The target was a 4'-phosphopantetheinyl transferase superfamily protein from Ureaplasma.

Target sequence: MQLRHGIDLINLQRKELKNNILAKRVLTKNEYQFYLNHSNSSWVLGVIFSCKEAVMKAFYLQYLYDDIEIKITKGPWLVHIKNQPTNLILTTSFEDNLMIASVIGHL

Starting minibinder: SEFAEALKSFESSIKLAVKGGDVDDLEDLIDEFIEESKASSDQKLEIYDVAADVVEKDGADNPELVKAFKLKFSKFISSLSQ

All structures and binding effects described here were predicted by computation, and none was measured.

The first candidate made the substitutions K75A and S78R in helix 4 of the starting binder, which served as the template. K75 had rested against target L61, and S78 had hydrogen-bonded to target E53 and Y65. Predicted affinity was about the same, and the template was kept. A75 made no lasting contact, while R78 lay against target M56, L61 and Y65, so new packing may have offset the lost interactions.

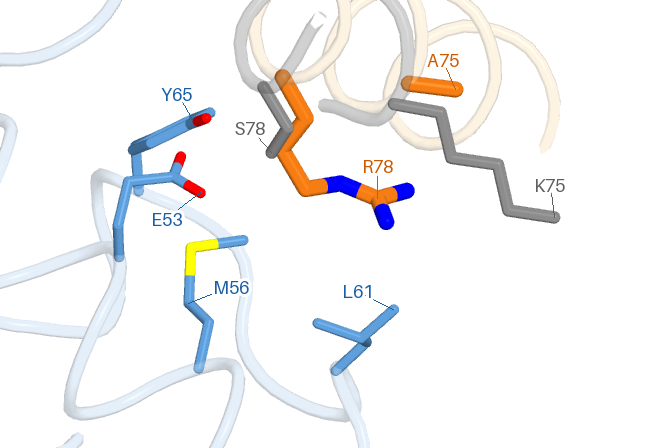
S78R and K75A near target E53, M56, L61 and Y65, with old side chains gray, new ones orange and target residues blue. In every panel, a dashed line is a polar contact in that particular model; the description keeps to bonds found in a majority of the models.

Next, E46D in helix 3 was paired with L80M in helix 4. E46 had grazed target I21, and L80 had shared a backbone hydrogen bond with target R14. The pair came out behind in the prediction. D46 still grazed I21, and M80 kept the bond while also reaching target E16, so the contacts did not explain the loss.

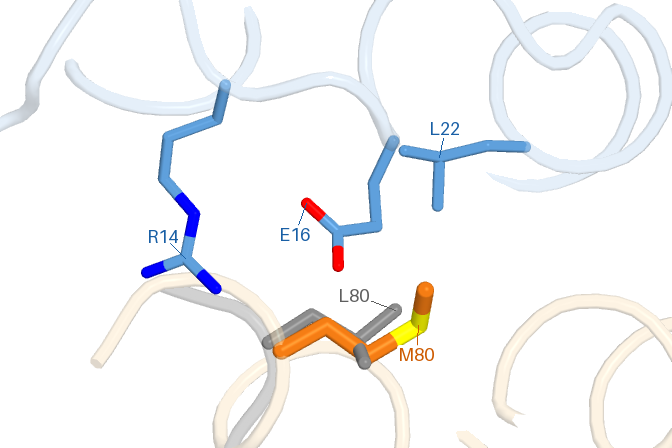
L80M beside target R14, E16 and L22.

E56L and F73Y changed two neighbors of target R25: E56 in helix 3 had formed a salt bridge with it, and F73 in helix 4 had leaned against it. Predicted affinity was far lower. Y73 kept its contact, but L56 only brushed the arginine, and binder I77 lost target V26. Removing the charge pair probably contributed, though the tyrosine's share was unknown.

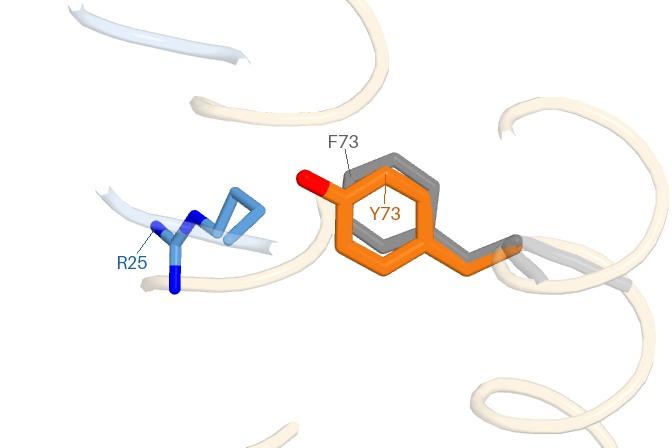
F73Y next to target R25.

Another candidate combined D49Y and E56P in helix 3. D49 had touched target I21, formed salt bridges with target K24 and R25, and shared a backbone hydrogen bond with R25, which was also E56's partner. The combination was expected to hurt greatly. The binder shifted, with Y49 lying on target N19, I21 and L22, where binder L45 had been. Both positions lost their salt bridges, and proline may also have strained the helix.

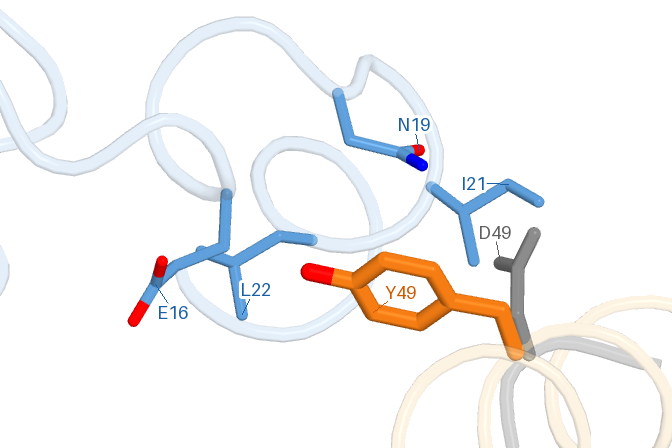
D49Y with target E16, N19, I21 and L22, the old binder overlaid on the new pose.

D42E and E56W altered helix 3 residues that had made, respectively, a hydrogen bond to target N19 and a salt bridge to target R25. This candidate came out far behind in the prediction. E42 merely skimmed target K15 and N19, and W56 hardly reached R25. Extra packing by binder L45 and L80 apparently could not replace the polar links.

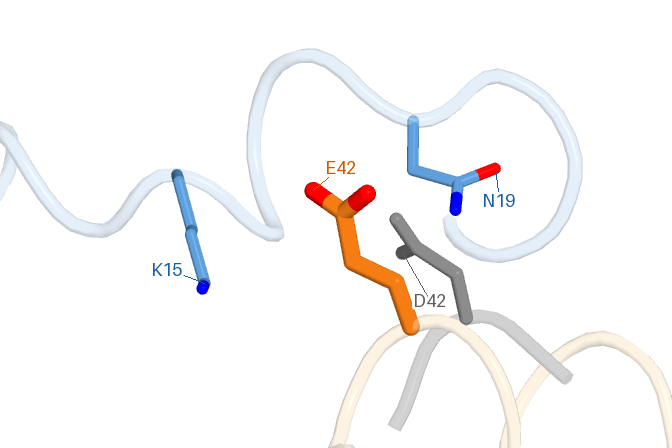
D42E near target K15 and N19.

K67R changed a helix 4 lysine that had made no consistent contact with the target. Predicted affinity was essentially unchanged, so the substitution was not carried forward. R67 hydrogen-bonded to the backbone of target L61 and touched target L64, perhaps gaining only enough to pay for immobilizing a flexible side chain.

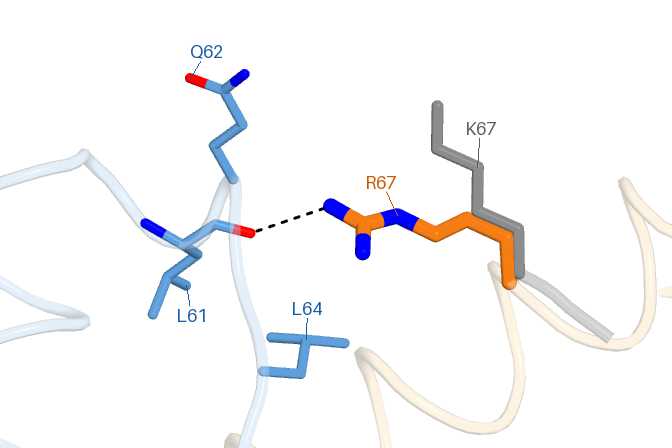
K67R with target L61, Q62 and L64.

One turn along the helix, K70Y replaced the salt-bridge partner of target D66. The substitution was expected to hurt. Y70 only grazed target R25, and binder S74 and K75 lost their contacts with target Y65 and L61, respectively. Binder L80 and S81 gained contacts, but these seemingly mattered less than a positive charge facing D66.

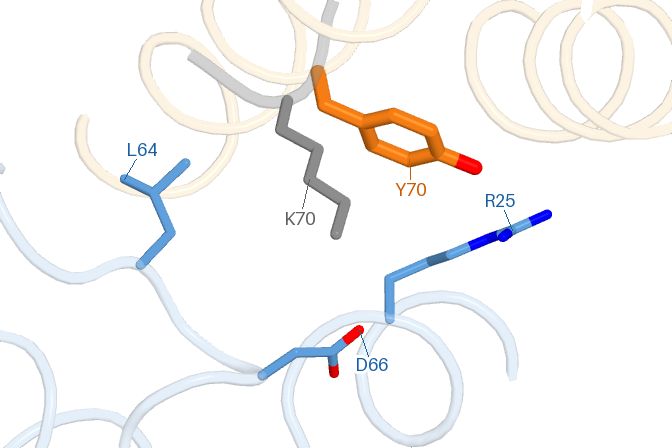
K70Y with target R25, L64 and D66.

L71G removed a helix 4 side chain that had nestled against target L61. Predicted affinity was lower. G71 made no stable contact, and binder S74 and K75 also lost their packing on target L61, L64 and Y65. Glycine offers little nonpolar surface and tends to loosen helices, which could explain why the effect spread.

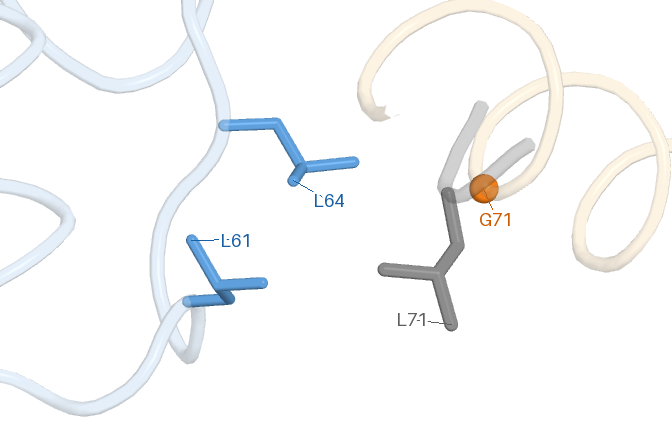
L71G beside target L61 and L64.

D49W and S78H placed aromatic rings at two polar sites. D49 had paired with target K24 and R25, and S78 had hydrogen-bonded to target E53 and Y65. The prediction put this candidate far behind. The binder could not be placed reliably, leaving its contacts unknown, but exchanging an acid for a bulky ring beside two basic residues was a plausible cause.

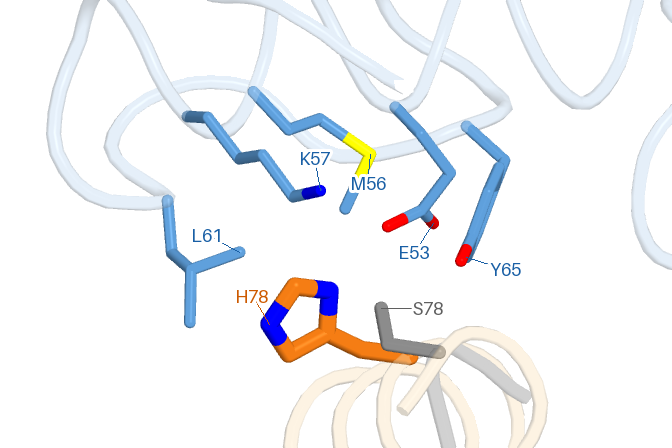
S78H among target E53, M56, K57, L61 and Y65.

E56R and K70G changed the binder's salt-bridge partners for target R25 and D66. Together they were expected to hurt severely. No dependable binding arrangement emerged. Each helix had given up a complementary charge, and R56 may also have repelled target R25.

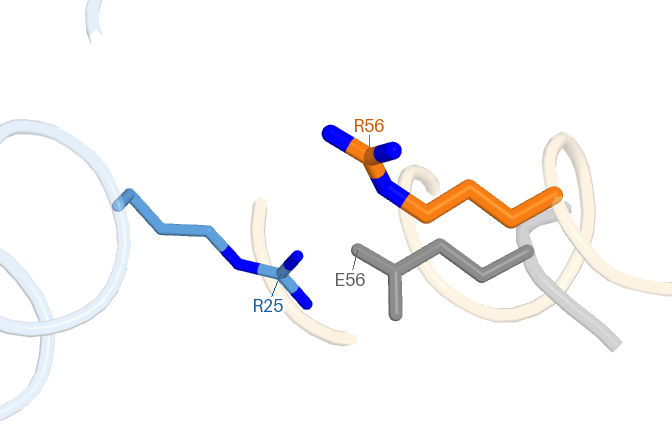
E56R near target R25.

L45V shortened a helix 3 residue that had spanned target N19, I21 and L22. It came out behind in the prediction. V45 still touched I21 and L22 but no longer N19, and binder D49 lost its salt bridge to target K24. Leucine's longer reach probably helped to seat this helix.

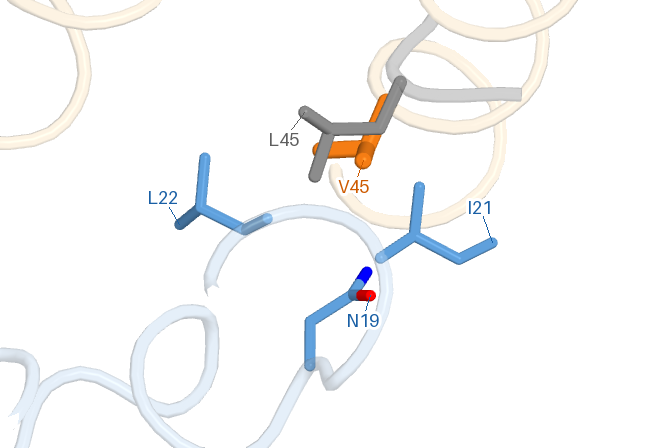
L45V against target N19, I21 and L22.

The next candidate joined E56K, at the acid paired with target R25, to L71I, at the leucine resting on target L61. Its predicted affinity was lower than the template's. K56 found no steady partner, and I71 left L61 and only brushed target L64. Either the reversed charge or isoleucine's different branching could have contributed.

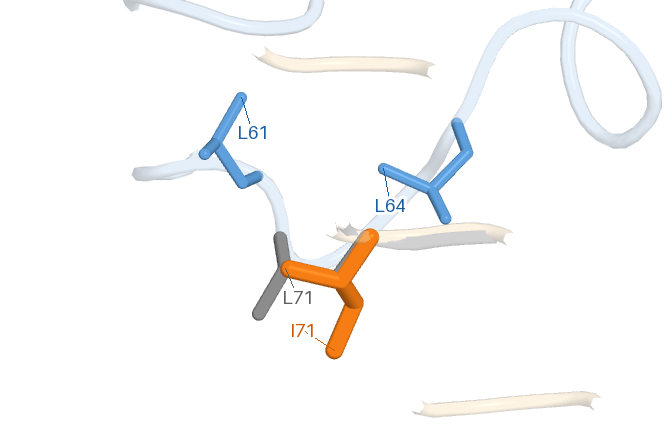
L71I with target L61 and L64.

E46R and L80A returned to the glutamate at the edge of target I21 and the leucine with a backbone hydrogen bond to target R14. This pairing was expected to hurt. R46 settled against I21, but A80 lost the bond, and binder S74 and I77 parted from target L64 and V26, respectively. Looser seating of helix 4 may have outweighed the gain.

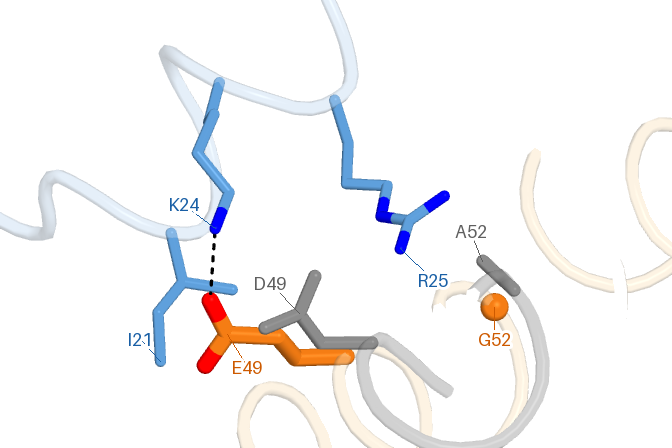
L80A near target R14, E16 and L22.

D49E lengthened the acid that had bridged target K24 and R25, while A52G trimmed a helix 3 alanine that had lightly touched R25. Predicted affinity was much lower. E49 touched target I21 but made neither salt bridge, G52 stayed marginal, and helix 4 lost some packing while gaining other contacts. Aspartate's exact length may have mattered as well as its charge, although glycine could also have unsettled the helix.

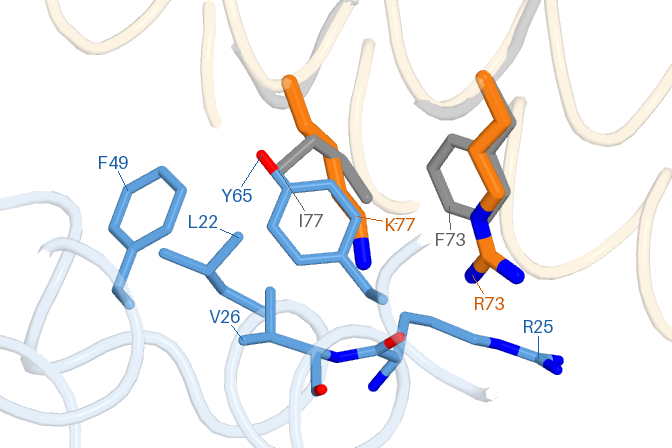
D49E and A52G beside target I21, K24 and R25.

F73R and I77K introduced two positive charges into helix 4. F73 had leaned on target R25, and I77 had sat among target L22, V26, F49 and Y65. The candidate fell far behind in the prediction, and no trustworthy complex was obtained. Burying lysine in that hydrophobic patch was probably costly, as was bringing another arginine near R25.

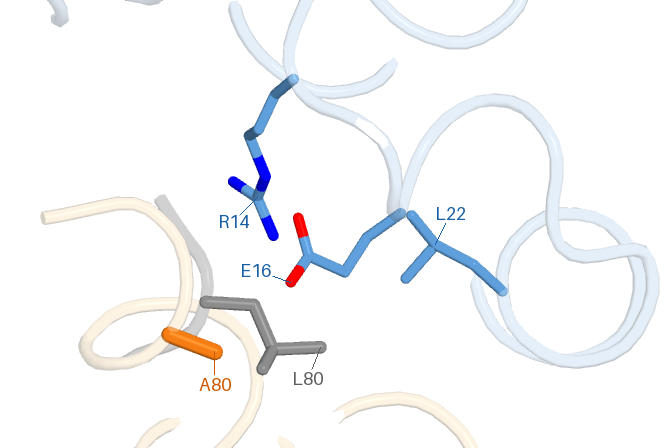
I77K and F73R, overlaid on the earlier design's pose, with target L22, R25, V26, F49 and Y65.

L45H and L80D made two leucines polar. L45 had covered target N19, I21 and L22, and L80 had been linked to target R14 by a backbone hydrogen bond. The substitutions were expected to hurt badly. The binder's position was too uncertain for contacts to be read, though one or both sites may have needed a nonpolar side chain.

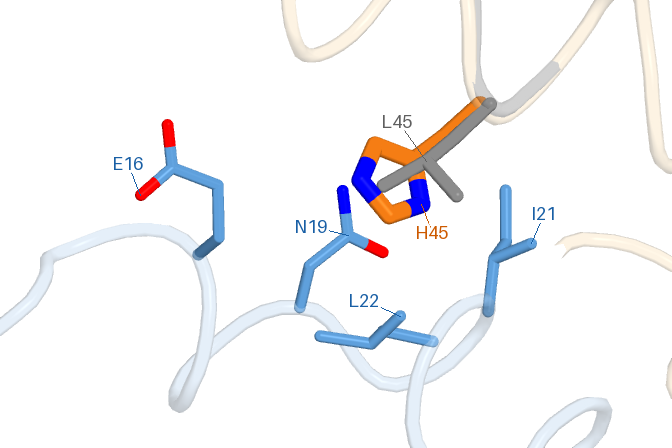
L45H, overlaid on the earlier design's pose, with target E16, N19, I21 and L22.

E56K was then tried alone, reversing the charge that had paired with target R25. Predicted affinity was lower. K56 held no persistent contact and nothing else changed, which suggested that this template benefited from an acid there. The reversal might also have sufficed to explain the earlier result with L71I.

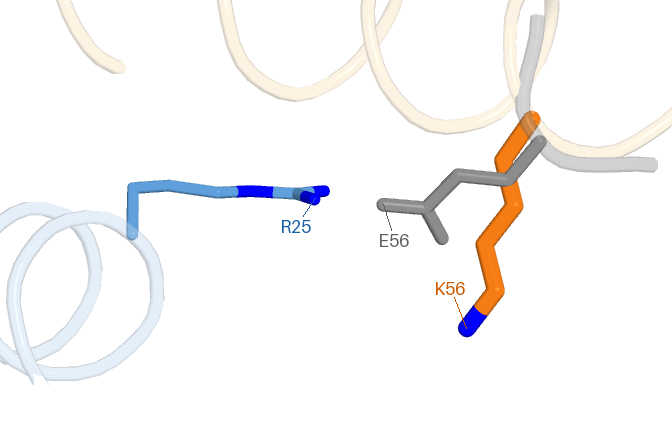
E56K beside target R25.

S81M enlarged a serine near the end of helix 4 that had touched only target F49. It came out ahead in the prediction and became the new template. M81 reached target R14, E16, L17 and L22 as well as F49, although binder L45 lost its contact with L22. The long, flexible methionine probably filled a partly hydrophobic hollow that serine had left open.

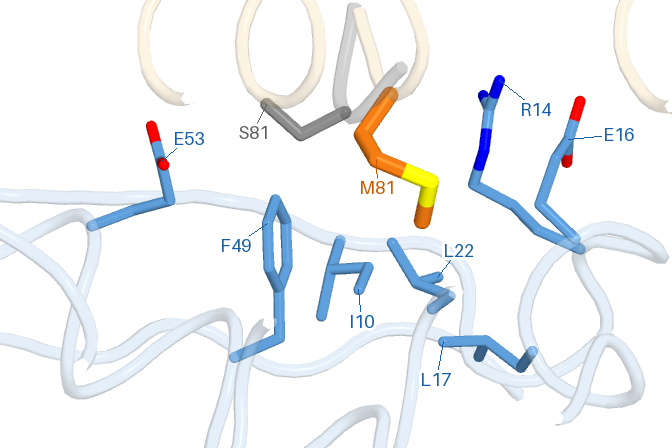
S81M among target I10, R14, E16, L17, L22, F49 and E53.

On the template carrying M81, F73M and S74A changed residues that had rested on target R25 and on target L64 and Y65, respectively. The pair was expected to help and was kept. Both positions retained their partners, while binder A52 packed against R25, binder D53 gained a salt bridge to target K24, and binder K70 packed against target D66. A flexible methionine and a helix-favoring alanine may have let the helices settle closer, but neither was tested alone.

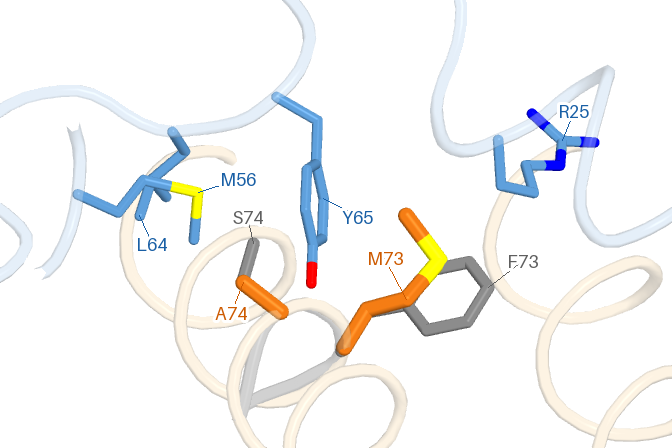
S74A and F73M with target R25, M56, L64 and Y65.

The best design carried F73M, S74A and S81M, and its predicted affinity was far higher than that of the starting binder.

Final sequence: SEFAEALKSFESSIKLAVKGGDVDDLEDLIDEFIEESKASSDQKLEIYDVAADVVEKDGADNPELVKAFKLKMAKFISSLMQ

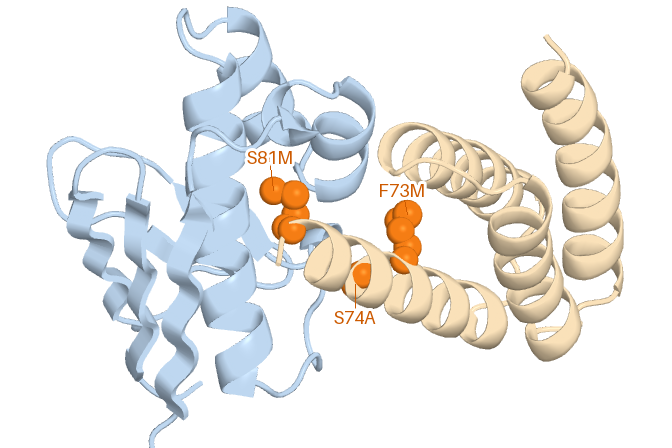
The final complex, with the target pale blue, the binder pale orange and the side chains changed by F73M, S74A and S81M as orange spheres.

For this target, the predictions favored a binder that combined hydrophobic packing with matched charges across two helices. In helix 4, I77 and M81 covered the target surface around L22 and F49, and L71 covered target L61 and L64. Methionine at 73 and alanine at 74 were favored as a pair, K70 supplied the positive charge for target D66, and S78 hydrogen-bonded to target E53 and Y65. In helix 3, leucine suited position 45, and the aspartates at 49 and 53 met target K24 and R25. Glutamate was also preferred at 56, although its salt bridge was not among the final contacts. The predictions argued against removing or reversing the charges at binder positions 49, 56 and 70, and against shrinking L45 or L71. Mostly on the evidence of paired substitutions, they also disfavored polar or charged residues at the hydrophobic sites, and glycine or proline within either helix.